User: The target is a bacterial DUF4325 domain-containing protein.

Target sequence: MKEMKLFSLTTSFAENKDLARDLRINEIAPALKNGKDVILDFEGVQAVTQSFIHALLSGLFREQGAVVLDKIKFKNCNENVKKIIEIVVDYMQESIS

Starting binder: EVNLRPASPARRLELGQFLLPQLMAMLAAGQPPEEPEGDDEDDEDFRRFRRYMERMIQDVLNQ

Here is the predicted structure of the unmutated complex.
């Protein structure tokens, strides 16, 4: 299991999609390939952009399929962050149908 | 926690209702939409995702 506290990397407004892409490629995807669950902890994060969440998750769903959703957990999300994550995840599930 | 199951049609309308005010606020502030500059796979997928969000918003407007 790999736990990542995003506030330490993003501050309270997570908008940097290049950072999100780096996290996906260098941390999230390798952990999933090693069979580990990934916990993304949003404590302290007040807002995210759609591009940040998209870059964070893009490609994982296409490479590993829907099982990725069973391996990634999102903790401490406020309501707005939850809705943005849900939108991105819904898009990714629709795009593979 | 976060619901990771596929959204029902009703839930998608709720999500579109959430997105519409955010789009309106961005337009009122004169902010351009984020545009990827490259053509890599992530950039192409973001363009598809943007169209997906626009469709969700359009469905709300067509209610």
């Amino acid at each position: 299991m790999k736990e990542m506290k995003l506030f330490s990397l993003t501050t309270s407004f997570a908008e940097n999609k290049d950072l999100a892409r780096d996290l996906r490629i260098n941390e999230i995807a390798p952990a999933l390939k090693n069979g580990k669950d990934v916990i993304l902890d949003f404590e302290g994060v007040q807002a995210v952009t759609q591009s940040f969440i998209h870059a964070l998750l893009s490609g994982l769903f296409r490479e590993q399929g829907a099982v990725v959703l069973d391996k990634i957990k999102f903790k401490n999300c406020n309501e707005n962050v939850k809705k943005i994550i849900e939108i991105v995840v819904d898009y990714m599930q629709e795009s593979i149908s | 926690e976060v619901n990771l199951r596929p959204a029902s049609p009703a839930r998608r309308l709720e999500l579109g209702q959430f997105l519409l005010p955010q789009l309106m606020a961005m337009l009122a502030a004169g902010q351009p939409p984020e545009e990827p500059e490259g053509d890599d796979e992530d950039d192409e997928d973001f363009r598809r995702f943007r169209r997906y969000m626009e469709r969700m918003i359009q469905d709300v407007l067509n209610q």

Advisor: All structures and binding effects here are computed predictions, not measurements.

User: Would N3->D + A7->L + L15->Y likely compromise the binder's hold on the target?

Advisor: Unlikely; the hold is predicted to tighten, and this mutant becomes the parent sequence. In the binder's first helix, Y15 keeps leucine's packing against target K83, E86 and I87 and adds a hydrogen bond to E86. In the N-terminal loop, D3 gains a backbone hydrogen bond to target E86, while L7 keeps alanine's backbone bond to target D90 and now rests against it too. Any of the three could contribute.

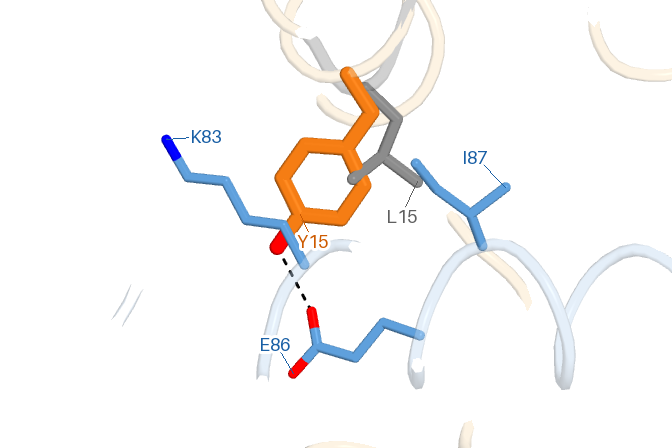
L15->Y beside target K83, E86 and I87, with the old side chain gray, the new one orange and target residues blue. These views use one predicted model apiece and draw its polar contacts as dashes; the text follows the consensus of the predictions, so the two can differ.

User: What is the expected effect of V2->T + P6->K on binding?

Advisor: It is expected to diminish binding sharply, so the parent sequence stays. In the binder's loop, V2 nestles among target F74, C77, K82, I85 and E86, and P6 lies against target Q93. Threonine finds no lasting contact, and lysine only grazes target D90. Losing valine's hydrophobic fit is a plausible cause, though the two effects cannot be separated.

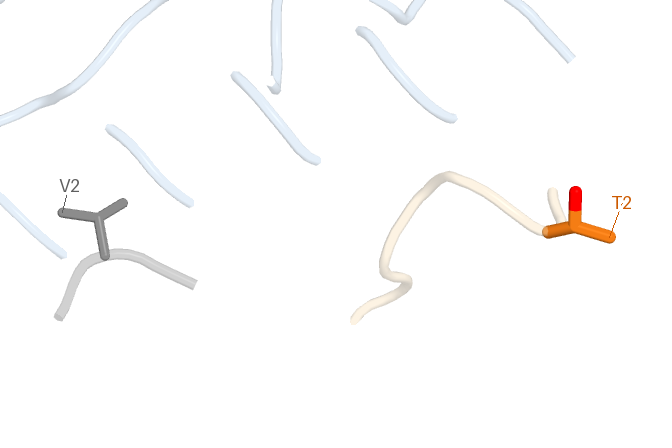
V2->T, with the old binder overlaid on the new pose and no target residue near enough to draw.

User: How does E1->F + D3->P + Y15->L alter the way the binder recognises the target?

Advisor: Predicted recognition worsens, and the mutant is dropped. F1 reaches target K73 and K75, whereas glutamate hardly engages anything. However, proline, which has no backbone NH, loses D3's backbone bond to target E86, and L15 keeps only target K83 and I87. The new terminal packing apparently cannot offset the losses.

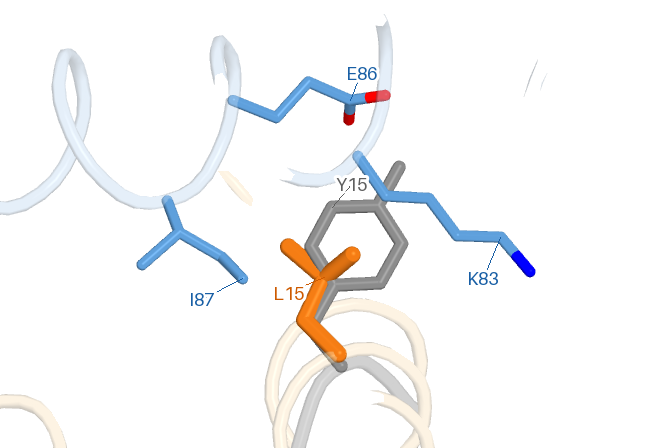
Y15->L beside target K83, E86 and I87.

User: Does the E1->Q + E44->R mutant bind more tightly than the parent sequence does?

Advisor: Yes, it is modelled to bind more tightly, and both mutations carry forward. Q1 only brushes target K82 and E86, as glutamate does, and position 44 in the binder's second helix has no stable partner before or after. The contacts do not explain this gain.

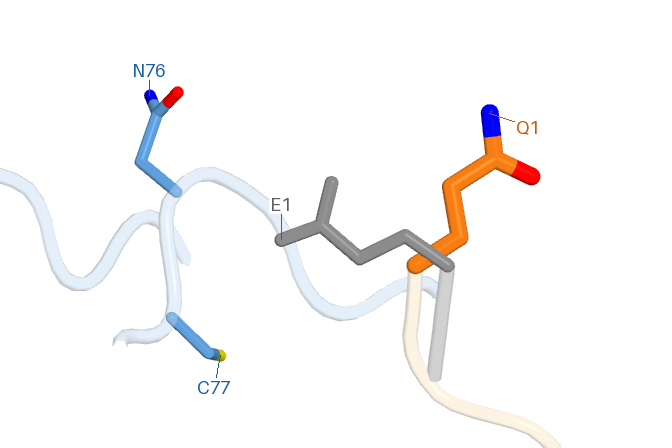
E1->Q near target N76 and C77.

User: Suppose L7->R + Y52->H is introduced. What happens to binding?

Advisor: Predicted binding decreases, so neither is kept. R7 trades leucine's backbone bond and packing at target D90 for a salt bridge, and leans on target Q93 and E94. In the second helix, H52 hydrogen-bonds to target D90 and E94 but loses tyrosine's packing on both, retaining Y91. Binder L4 and P6 also lose their links to target Q93. The added polar contacts may be worth less than the fit they replace.

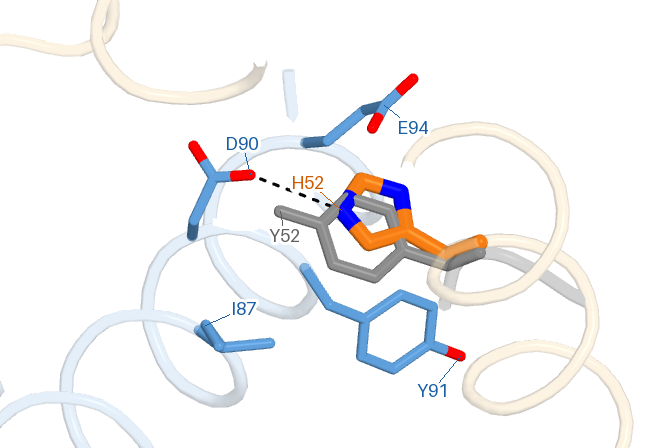
Y52->H among target I87, D90, Y91 and E94.

User: Would P6->T + E34->Y likely loosen the binder's hold?

Advisor: Yes, the computed hold weakens, and the parent sequence stands. T6 gives up proline's contact with target Q93. In the loop between the binder's helices, E34 forms a salt bridge with target K17 and a hydrogen bond with target S51; uncharged tyrosine merely lies against them. Losing either those polar bonds or proline's rigidity could account for the result.

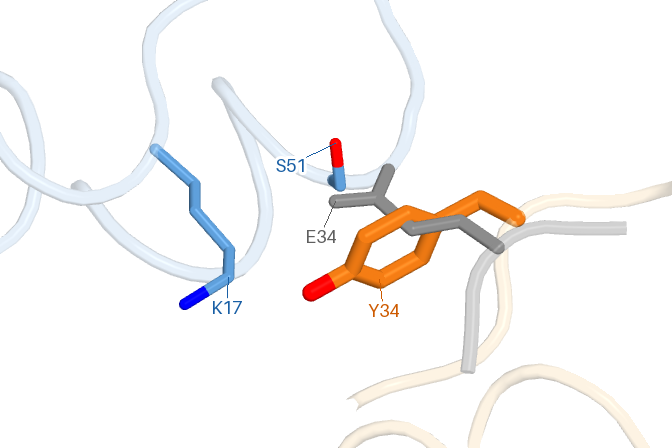
E34->Y beside target K17 and S51.

User: How does P6->N + E35->R change recognition of the target?

Advisor: Recognition is predicted to worsen, so both are set aside. N6 still touches target Q93 and even adds a hydrogen bond, while loop position 35 has no lasting contact in either form. Elsewhere, binder E34 loses its bond to target S51, and binder R55 its salt bridge to target E94. The cost may be indirect, through altered loop shape.

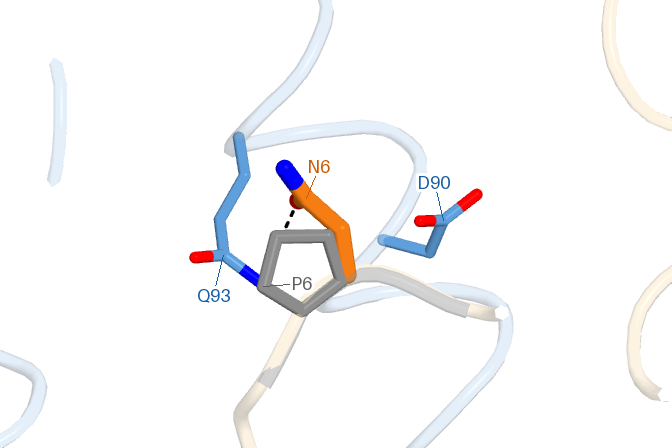
P6->N beside target D90 and Q93.

User: Does the Y15->R + E34->R mutant bind more tightly than the parent sequence?

Advisor: No, less tightly in the prediction, and it is discarded. R15 makes a salt bridge with target E86 and still meets K83 and I87, but lacks the ring's packing on E86. R34 loses both target K17 and S51, as might be expected when a positive charge replaces a lysine's acidic partner.

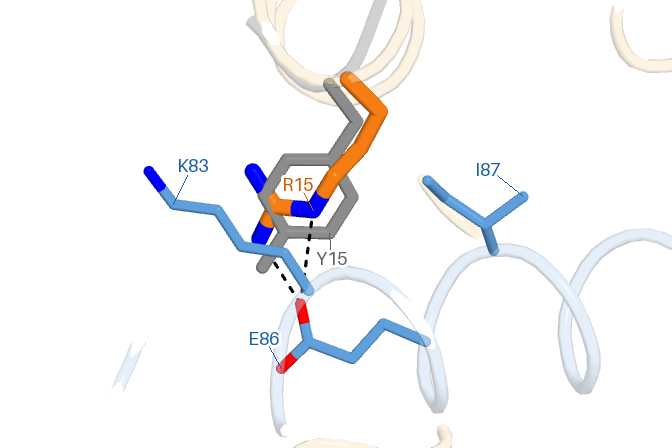
Y15->R beside target K83, E86 and I87.

User: If P21->E + G38->S goes in, what happens to binding?

Advisor: Computed binding increases, making this the new parent sequence. Neither position 21 in the binder's first helix nor 38 in its connecting loop holds on to the target, before or after. Binder D43 gains a salt bridge to target K17, while binder M56 leaves target I87. An indirect effect on shape or charge is possible, but the contacts do not settle it.

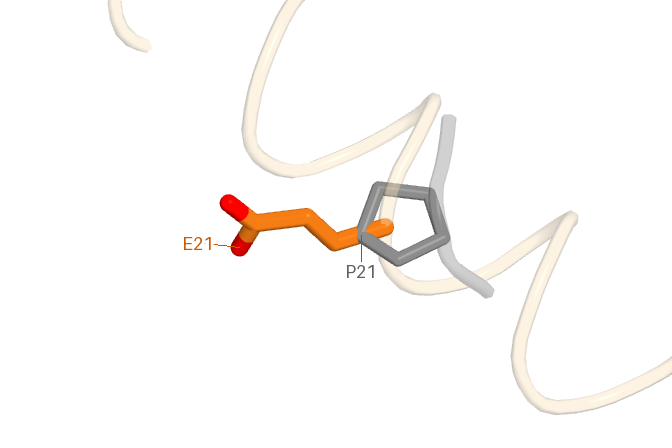
P21->E, with no target residue close enough to show.

User: Is Y15->L + E34->P likely to compromise the hold?

Advisor: Yes, a weaker hold is predicted, and the parent sequence is retained. L15 still covers target K83 and I87, but has no hydroxyl and loses E86. P34 forfeits glutamate's hydrogen bond to target S51. The binder's D3 and L4 also lose their backbone bonds to target E86 and Q93, suggesting that the disturbance spreads to the N-terminal loop.

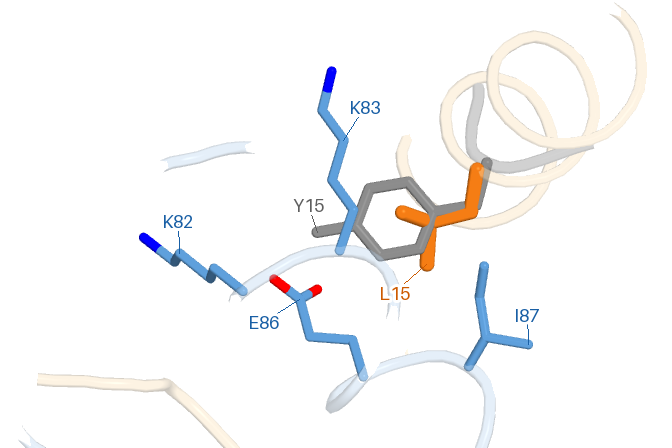
Y15->L with target K82, K83, E86 and I87.

User: What effect is L4->I + Y15->E expected to have?

Advisor: It is expected to diminish binding greatly, so neither carries forward. I4 keeps leucine's hydrophobic partners, target L69, F74 and V89, but loses the backbone bond to Q93. E15 replaces tyrosine's hydrogen bond with a negative charge beside target E86, probably causing repulsion. Binder Q1 gains contacts with target F74, K75 and N76, but binder D3 and L7 lose their backbone bonds.

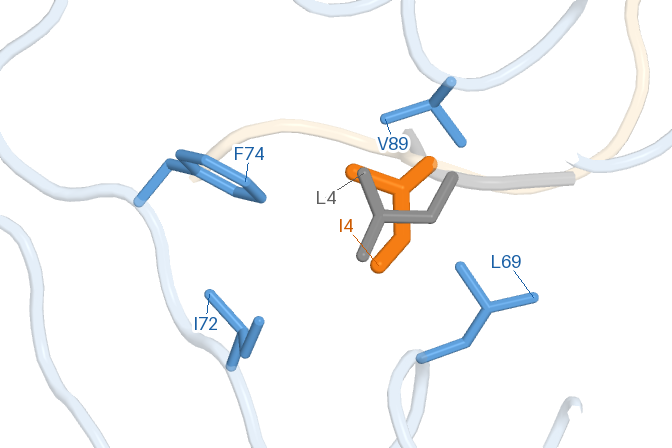
L4->I among target L69, I72, F74 and V89.

User: How does R12->L + D42->Y affect recognition?

Advisor: Modelled recognition becomes far worse, leaving the parent sequence in place. R12, in the binder's first helix, forms a salt bridge with target D90, which leucine scarcely reaches. D42, in the second, pairs with target R21 and R24 and hydrogen-bonds to S58; tyrosine only bonds to and lies against R24. Removing charge pairs from both helices probably explains the drop.

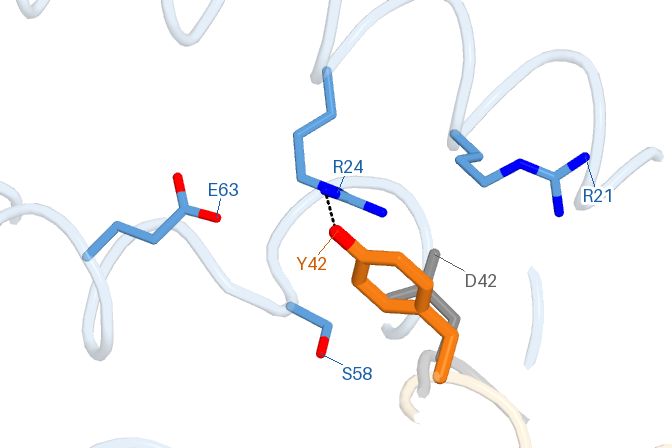
D42->Y near target R21, R24, S58 and E63.

User: Does Q1->F + E34->P + F46->Y give tighter binding than the parent sequence?

Advisor: No, predicted binding is much weaker, and the mutant is not kept. F1 settles against target K73 and K75, while binder D3 and P6 lose target E86 and Q93. P34 again drops the bond to target S51. In the second helix, Y46 meets target S51 and H54 just as phenylalanine does, so the contacts reveal no cost from its hydroxyl.

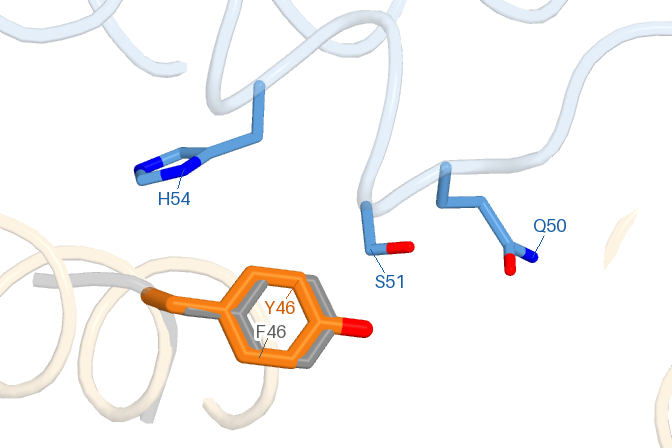
F46->Y beside target Q50, S51 and H54.

User: What happens to binding with Y15->L + F49->M?

Advisor: Binding is predicted to decrease, so the parent sequence remains. L15 again loses target E86. In the binder's second helix, F49 sits against target H54, I87, V88 and Y91; methionine keeps all but I87, which binder M53 and M56 now touch. A flexible chain may fill this site less well than a ring, but Y15->L could also account for the decline.

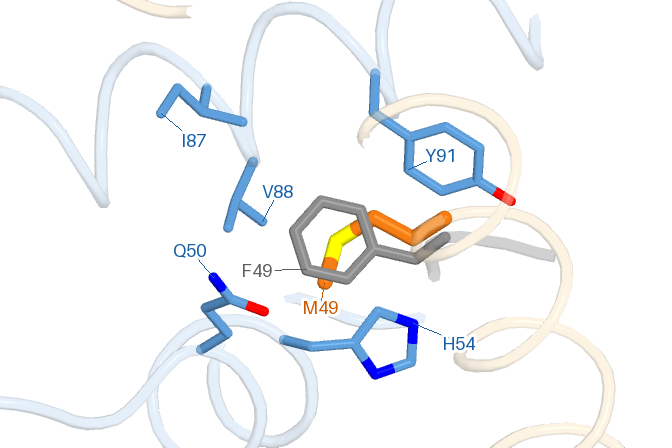
F49->M among target Q50, H54, I87, V88 and Y91.

User: Would L7->A + Y15->L + E34->P likely compromise the hold?

Advisor: Yes, the predicted hold weakens severely, and all three are dropped. A7 loses leucine's packing and backbone bond at target D90, L15 touches target E86 without hydrogen-bonding, and P34 loses target S51. Y15->L + E34->P alone costs less in the same parent sequence, which suggests that L7 helps secure the loop.

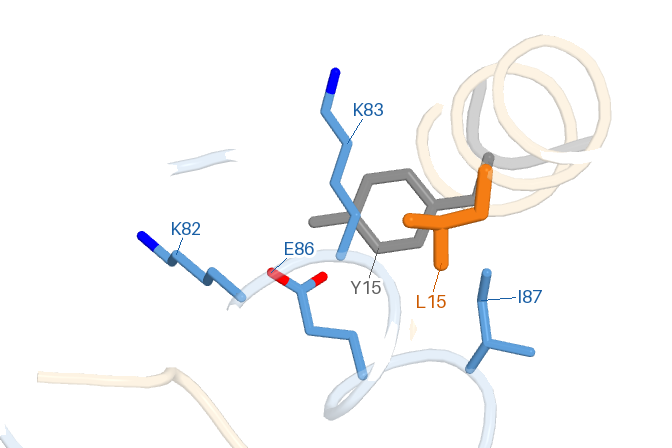
Y15->L near target K82, K83, E86 and I87.

User: What is the expected effect of Y15->L + F46->Y?

Advisor: It is expected to diminish binding, and the parent sequence is unchanged. Y46 preserves the packing on target S51 and H54. L15 loses target E86, as do binder V2 and D3, and binder L4 loses its bond to target Q93. That points toward position 15, although neither mutation is tested alone.

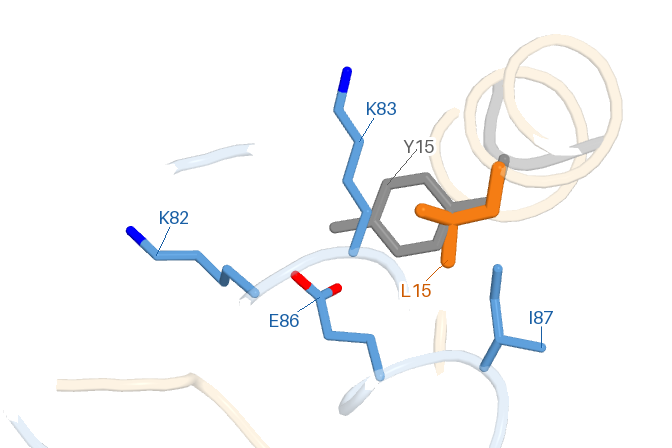
Y15->L alongside target K82, K83, E86 and I87.

User: Which design comes out best, and what does this target want from a binder?

Advisor: The best carries E1->Q + N3->D + A7->L + L15->Y + P21->E + G38->S + E44->R. It is predicted to bind far better than the starting binder, with a confidently modelled interface.

Its sequence: QVDLRPLSPARRLEYGQFLLEQLMAMLAAGQPPEEPESDDEDDRDFRRFRRYMERMIQDVLNQ

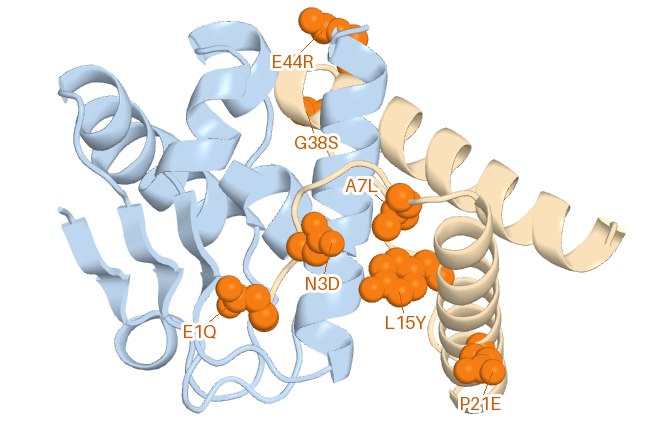
The whole final complex, with the target pale blue, the binder pale orange and side chains that differ from the start as orange spheres.

The predictions favor an N-terminal loop with nonpolar side chains and intact backbone bonds: V2 against target F74 and I85, D3 bonded to target E86, L4 against target L69, F74 and V89, P6 on target Q93, and L7 on target D90.

On the helices they favor aromatics. Y15 both packs against and hydrogen-bonds to target E86, F46 and F49 meet target H54, and Y52 covers target D90, Y91 and E94. Binder F18, never mutated, lies on target I84 and I87. Around these, they favor complementary polar groups: R12 with target D90, E34 with target S51, D42 with target R21 and R24, D43 with target K17, and R55 with target E94.

They disfavor mutants that put a polar residue at binder position 2, replace P6 or E34, remove the charges at 12 and 42, or exchange Y15 for leucine, arginine or glutamate. Because the mutations come in groups, these preferences for individual positions remain inferences.